Researcher: The target is RelE, the toxin of a bacterial addiction module: MNRNISISKSADRFLSRVPRKHAAQIAKKIVALLEDPRPEDSISMKGSVFFRVDSGEYRIVYRFDNSTVFVSVIGKRNDGDVYRKAKRVE

The starting design is a nanobody: QVQLVESGGGVVQPGRSLRLSCAASGSYVFMLVMGWYRQAPGKQRELVASIDSIDGSTNYADSVKGRFTISRDNSKNTMYLQMNSLKPEDTAVYYCYADLVSRGPDGRSHRYDYWGQGTQVTVSS

Structure prediction before any mutation:
Amino acid sequence: MNRNISISKSADRFLSRVPRKHAAQIAKKIVALLEDPRPEDSISMKGSVFFRVDSGEYRIVYRFDNSTVFVSVIGKRNDGDVYRKAKRVE
Amino acid sequence: QVQLVESGGGVVQPGRSLRLSCAASGSYVFMLVMGWYRQAPGKQRELVASIDSIDGSTNYADSVKGRFTISRDNSKNTMYLQMNSLKPEDTAVYYCYADLVSRGPDGRSHRYDYWGQGTQVTVSS
Repeated sequence: MNRNISISKSADRFLSRVPRKHAAQIAKKIVALLEDPRPEDSISMKGSVFFRVDSGEYRIVYRFDNSTVFVSVIGKRNDGDVYRKAKRVE
Repeated sequence: QVQLVESGGGVVQPGRSLRLSCAASGSYVFMLVMGWYRQAPGKQRELVASIDSIDGSTNYADSVKGRFTISRDNSKNTMYLQMNSLKPEDTAVYYCYADLVSRGPDGRSHRYDYWGQGTQVTVSS
């Protein structure tokens, strides 16, 4: 538990709208990023500072520095809007 | 804002039991850790027990292992500390603690620590 966390307003809102079990699943994935922000399933998003990881049917778009993980967008994995939303939150 | 309210403290004889409760109220995104700390007169505040809200794993101070049990009620946003076989050395103010993510003034959600007001536990003949 080395890093702090910052969650965008849009990601917060998305979490409030999904089933509780799915929100807990997503939260578990986010917490794992505090220990290791580049797990093996993390993918760098070309042309940006963002990375992504998936939790079941959900995708988490984030960036980080030495002290903090910044969650920009959470959405469904196959939703093209996730990437557009991440750029606007930036 | 989040508030933590403890209850269940009191005066008991050695060897008896008490159950502490901590109710969390207010708005938050998710809970990371909840726990109990205690502070006896003239001593530093020390961790007694904690529970990871995501995976349910627990941690206990050596001095309370086998005697105290931390648990959560998923439906009520409430944490408990069952304290069995109490000893005079357990006398302290017990504080509920939470590490959680909630909305801050900048509109983003951040990690914050919250503390309860404390409840006195006294173990005396």

How does it sit?

Modeller: Every structure and outcome here is predicted, and none is measured. Numbering is sequential along each chain, not by an antibody scheme.

The binder's CDR3 follows a target strand. Its Ser109 pairs backbone to backbone with target Ile7 and hydrogen-bonds to Asp12, which also forms a salt bridge with binder Arg103. Binder Arg108 hydrogen-bonds to target Ser6 and rests against Ile7 and Ser8, while binder Arg111 bonds to the backbone of target Arg3. From CDR1, Phe30 nestles against target Ile5, Ile7 and Ala27. From CDR2, Ile54 leans on target Lys28.

Researcher: Call the best design so far the parent. Do V29I, I54L and H110R together make a weaker binder?

Modeller: Yes, it is predicted to be weaker, with no reliable placement. In the parent, Val29 grazes target Asp12 and Leu15, Ile54 meets Lys28, and His110 brushes Ile5 and Ser6. Added bulk, altered branching or the new charge could each be responsible. The parent stays.

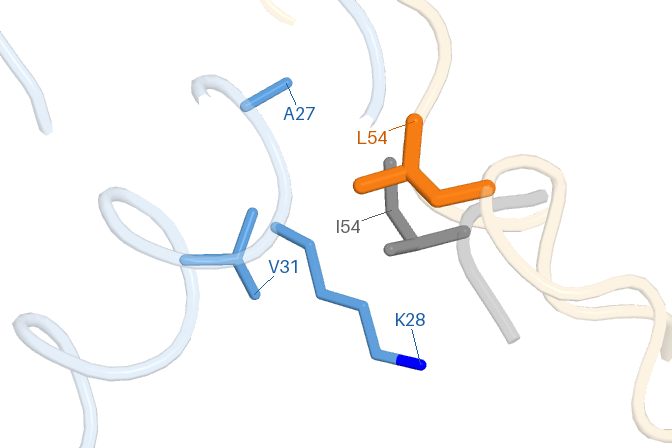
I54L beside target Ala27, Lys28 and Val31, with the old side chain gray, the new one orange and target residues blue. Dashes in these pictures mark polar contacts in a single prediction; the text follows the consensus of the predictions, so the two can differ.

Researcher: Is a design with I54Y and R111T worth synthesizing for tighter binding?

Modeller: No, it probably binds far worse, and its position is uncertain. Tyrosine puts a large ring where binder Ile54 meets target Lys28, and threonine is probably too short to replace Arg111's bond to the target backbone. Either could account for the loss.

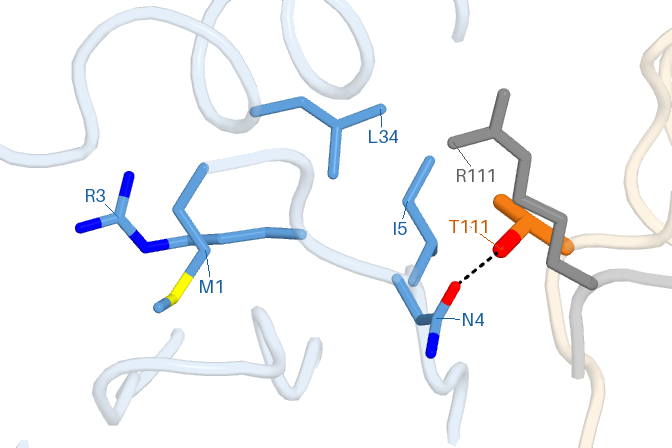
R111T near target Arg3, Asn4 and Ile5.

Researcher: With V29T and H110Y, does the binder still hold on as well?

Modeller: Yes, and it is predicted to hold better. Threonine is about valine's size but has a hydroxyl, and binder Thr29 turns a glancing contact into a hydrogen bond with target Asp12. Binder Tyr110 lies against target Ser6, which histidine only skims. Both may contribute, and both go into the new parent.

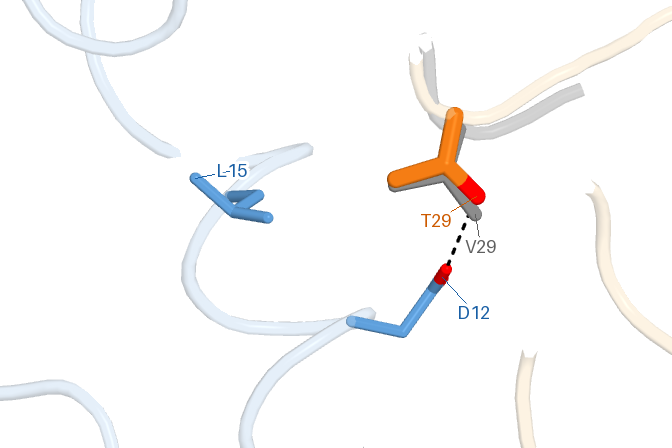
V29T beside target Asp12 and Leu15.

Researcher: Imagine a design differing from the parent only by F30L, S109M and Y110K. How does its affinity compare?

Modeller: Predicted affinity is much lower, and no convincing complex emerges. The binder gives up Phe30's ring against target Ile7 and Ala27, Ser109's hydroxyl at Asp12, and Tyr110's ring against Ser6. I can't apportion the damage among them.

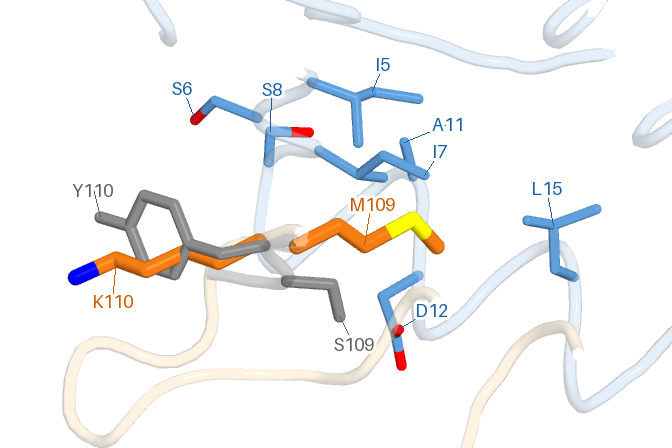
S109M and Y110K laid onto the parent's pose, near target Ser6, Ile7 and Asp12.

Researcher: How does binding shift, if at all, with L32P and V101G?

Modeller: It shifts sharply downward in the prediction, leaving the pose in doubt. Binder Leu32 covers target Val31, and binder Val101 covers Ile5. Both swaps remove hydrophobic surface. Proline also constrains the backbone while glycine loosens it, so the loops may change shape.

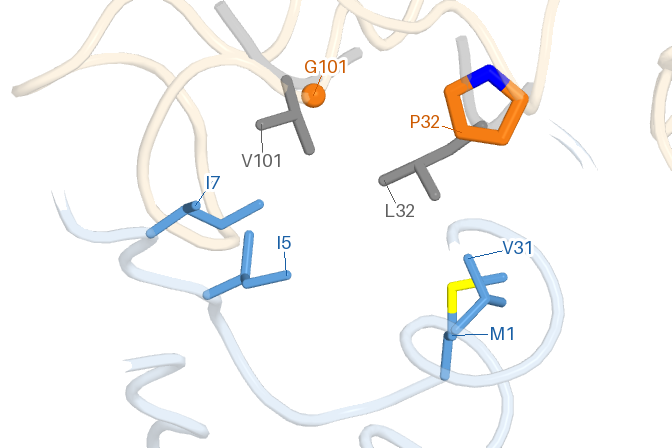
L32P and V101G laid onto the parent's pose, near target Ile5, Ile7 and Val31.

Researcher: Assume S109L alone is introduced. Is binding predicted to drop?

Modeller: Yes, steeply, and the binder finds no clear seat. Leucine cannot replace the serine hydroxyl's bond to target Asp12. It still has the backbone groups to pair with target Ile7, but its bulk may keep the strands apart. I infer that this position needs something small and polar.

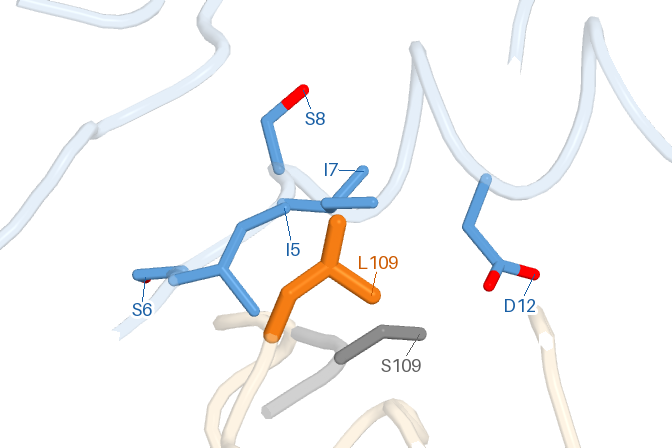
S109L laid onto the parent's pose, near target Ile7 and Asp12.

Researcher: Does R111L make it a weaker binder?

Modeller: Yes, far weaker by prediction, with no dependable pose. In the parent, Arg111 reaches the backbone of target Arg3. Leucine's side chain is shorter and cannot donate a hydrogen bond, so that end of CDR3 plausibly loses an anchor.

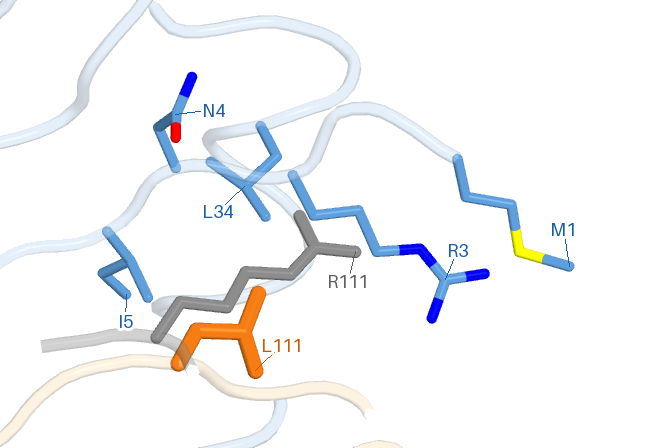
R111L near target Arg3, Ile5 and Leu34.

Researcher: Would L32K, I54V and R108K be worth making together?

Modeller: No, that design is expected to bind far worse and has no trustworthy placement. Lysine at binder position 32 brings charge to the hydrophobic target Val31. Valine shortens binder Ile54, which in this parent touches Lys28 and Val31. Lys108 keeps the charge but may not reproduce arginine's bond to target Ser6. Any of these could hurt.

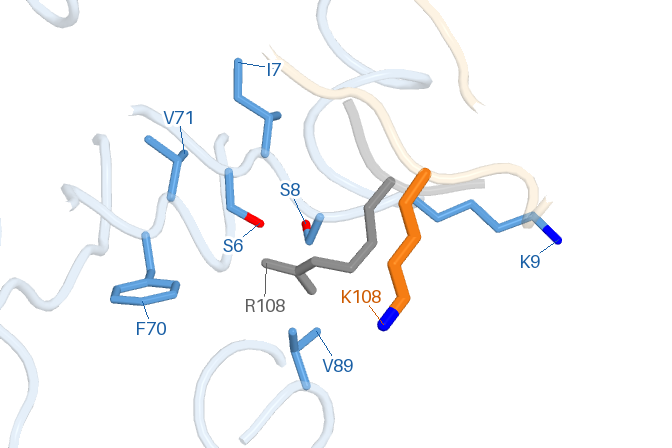
R108K laid onto the parent's pose, near target Ser6, Ile7 and Ser8.

Researcher: Does the binder keep its grip with T29I and Y110R?

Modeller: No, its predicted grip is much poorer and its pose unresolved. Isoleucine lacks the hydroxyl that binder Thr29 offers target Asp12, and arginine replaces the ring against target Ser6 with a flexible, charged chain. The same substitutions appear in the earlier V29I, I54L and H110R design, again unseparated.

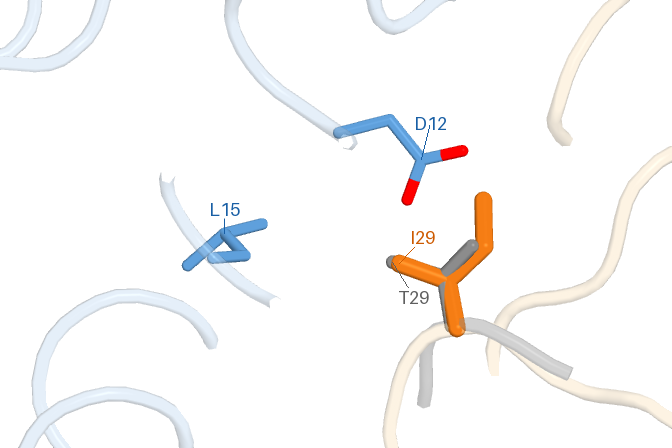
T29I beside target Asp12 and Leu15.

Researcher: Picture the parent with I54L, G107D and S109R. Where does affinity land?

Modeller: Far lower, as computed, with no settled binding mode. Binder Ile54 touches target Lys28 and Val31, and Gly107 just brushes Lys9. Aspartate near Lys9 and arginine near Asp12 sound complementary, but charge helps only if the side chain fits. Replacing binder Ser109 is my main suspect, since S109L alone is so costly.

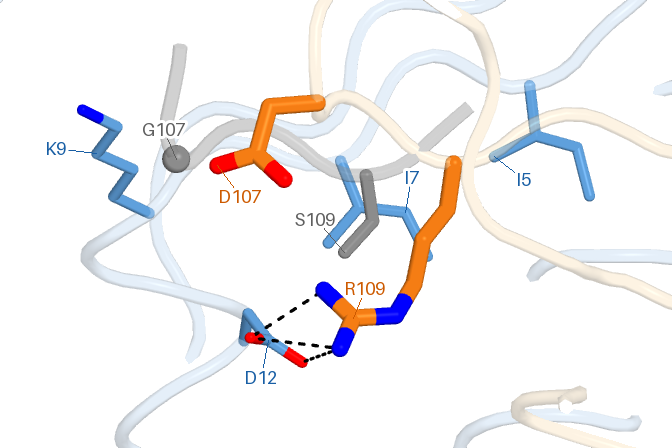
S109R and G107D near target Ile7, Lys9 and Asp12.

Researcher: Which way does binding move with T29N and R111E?

Modeller: The prediction moves strongly downward, and the complex is ill defined. Asparagine could still donate a hydrogen bond to target Asp12, though with different geometry. Glutamate reverses binder Arg111's charge and cannot donate to the backbone of target Arg3. That may be explanation enough, so Asn29 is hard to judge.

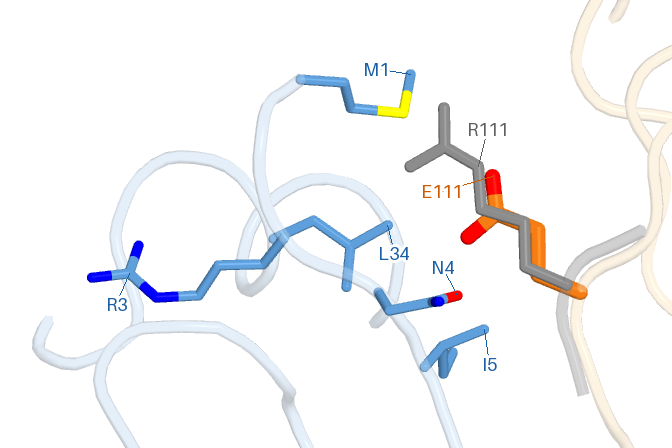
R111E laid onto the parent's pose, near target Arg3, Asn4 and Ile5.

Researcher: Suppose D52T is introduced. Is binding predicted to fall?

Modeller: No, it is predicted to rise, and this design becomes the parent. Neither aspartate nor threonine at this CDR2 position makes a lasting contact with the target, so the contacts don't explain the gain. Removing the charge might influence the loop's shape, but that is conjecture.

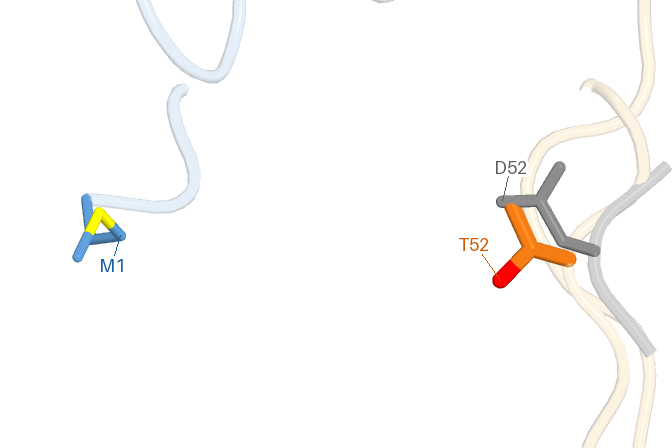
D52T with target Met1.

Researcher: Does R111K weaken the binder?

Modeller: Yes, it is modelled as weaker. Binder Lys111 only skims target Asn4 and Ile5, and the hydrogen bond to Arg3's backbone is gone. Lysine keeps the positive charge, so arginine's reach and its broad, hydrogen-bonding guanidinium group seem to be what matter. The parent keeps Arg111.

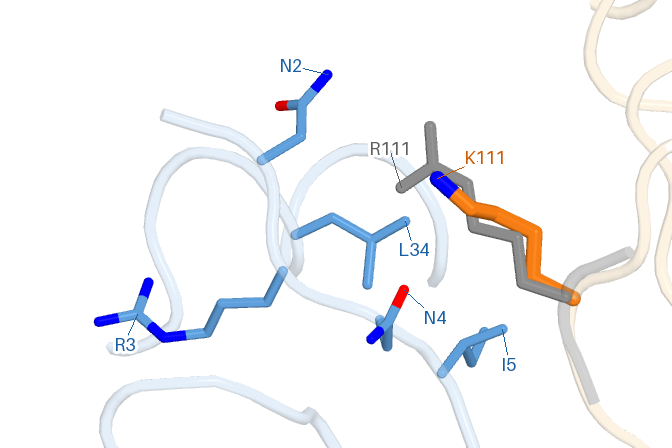
R111K near target Arg3, Asn4 and Ile5.

Researcher: If I want tighter binding, is a design with L32I, I54L and R108Y worth synthesizing?

Modeller: Yes, likely worth it, as predicted binding improves. Binder Ile32 keeps the contact with target Val31. Binder Leu54 adds Ala27 to Lys28 and Val31, spreading further over that helix. Binder Tyr108 rests on target Ser8 but gives up arginine's bond to Ser6 and its contact with Ile7.

Broader hydrophobic packing may outweigh those losses, though no swap can be credited separately. Leu54 also appears in two losing designs, so its companions or the background evidently matter. All three swaps enter the parent.

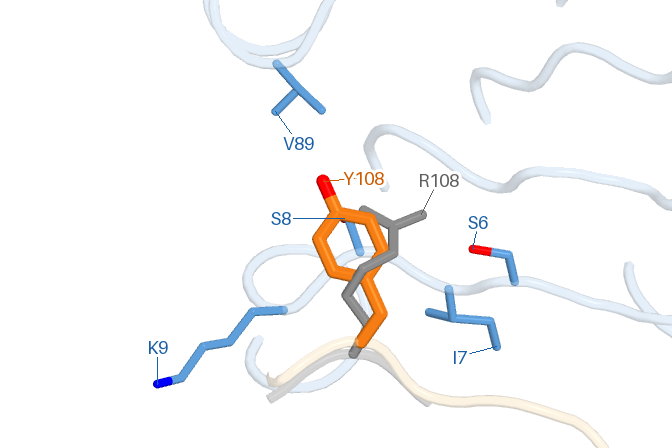
R108Y near target Ser6, Ile7, Ser8 and Lys9.

Researcher: With R111K on this parent, does the binder hold on as well?

Modeller: No, it is predicted to hold far less well, and this time the placement itself is unreliable. The parent still uses Arg111 to bond to target Arg3's backbone, and the other swaps apparently do not compensate for losing it.

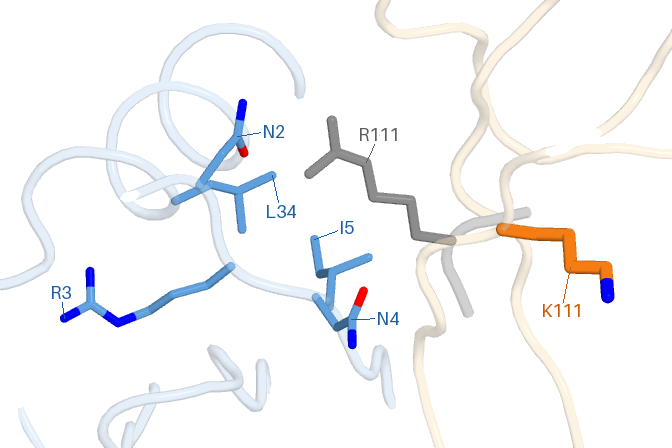
R111K laid onto the parent's pose, near target Arg3, Asn4 and Ile5.

Researcher: Imagine Y110L as the only difference. How does affinity compare?

Modeller: Computed affinity is much lower, without a credible pose. Binder Tyr110 lies against target Ser6, and leucine offers hydrophobic bulk but no flat face or polar group. Histidine and tyrosine both support a pose here, while designs with leucine, lysine or arginine do not, which suggests a preference for a ring.

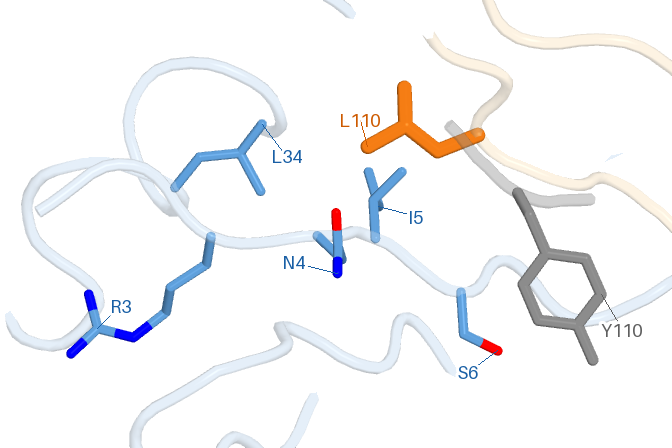
Y110L laid onto the parent's pose, near target Asn4, Ile5 and Ser6.

Researcher: Do V33T, S53A and R111K together shift binding?

Modeller: They shift it far downward in the prediction, with no firm docking position. Binder Val33 and Ser53 have no consistent target contact, whereas Arg111 bonds to target Arg3's backbone. R111K alone causes a large loss on this parent, so I can say only that the other swaps don't rescue it.

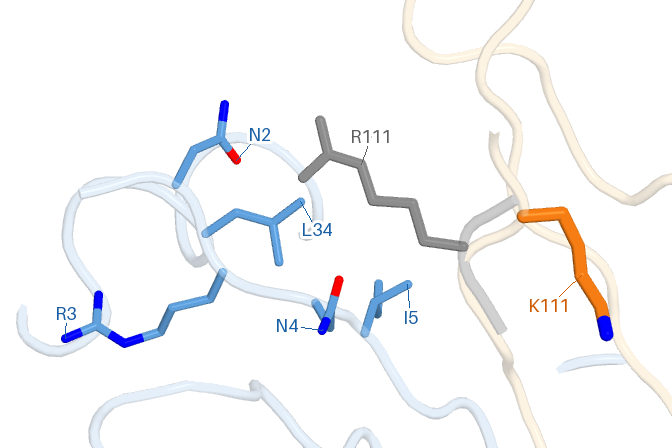
R111K laid onto the parent's pose, near target Asn2, Arg3 and Asn4.

Researcher: Assume F30N and R103K are introduced. Is a drop predicted?

Modeller: Yes, a large one, and the pose is uncertain. Binder Phe30 sits against target Ile7, Ala27 and Val31, a hydrophobic patch that small, polar asparagine should fill poorly. Lysine could in principle preserve binder Arg103's salt bridge to target Asp12, but with less reach. Their effects can't be separated.

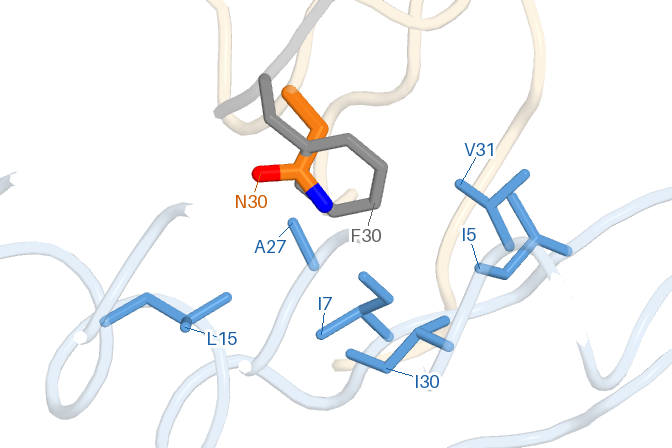
F30N laid onto the parent's pose, near target Ile7, Ala27 and Val31.

Researcher: Which design is best overall?

Modeller: The one carrying V29T, L32I, D52T, I54L, R108Y and H110Y. It is predicted to bind far better than the start, with moderate confidence in the interface. Its sequence is: QVQLVESGGGVVQPGRSLRLSCAASGSYTFMIVMGWYRQAPGKQRELVASITSLDGSTNYADSVKGRFTISRDNSKNTMYLQMNSLKPEDTAVYYCYADLVSRGPDGYSYRYDYWGQGTQVTVSS

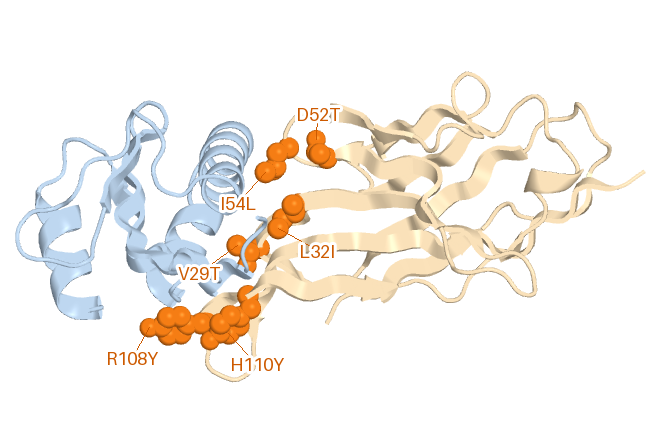
The whole final complex, with the target pale blue, the binder pale orange and the side chains that differ from the start as orange spheres.

Researcher: What does this target want from a binder?

Modeller: The predictions favor a CDR3 paired with the target strand at Ile7, with a small hydroxyl side chain at binder position 109, a ring at 110 against Ser6, and arginine at 111 reaching Arg3's backbone. Those positions have the clearest support, because each is tested by a lone swap.

Around target Asp12, the best design combines Ser109 with the Thr29 hydroxyl and the Arg103 salt bridge. Over target Ile7, Ala27, Lys28 and Val31, the predictions favor hydrophobic cover from binder Phe30, Ile32 and Leu54. Binder Tyr108 is accepted at Ser8, and Thr52 helps for reasons the contacts don't show.

They argue against bulk at binder position 109, losing the ring at 110, and replacing Arg111, even with lysine. More tentatively, since those swaps come in groups, they argue against shrinking the binder's hydrophobic side chains or putting polar ones against the target's hydrophobic patch.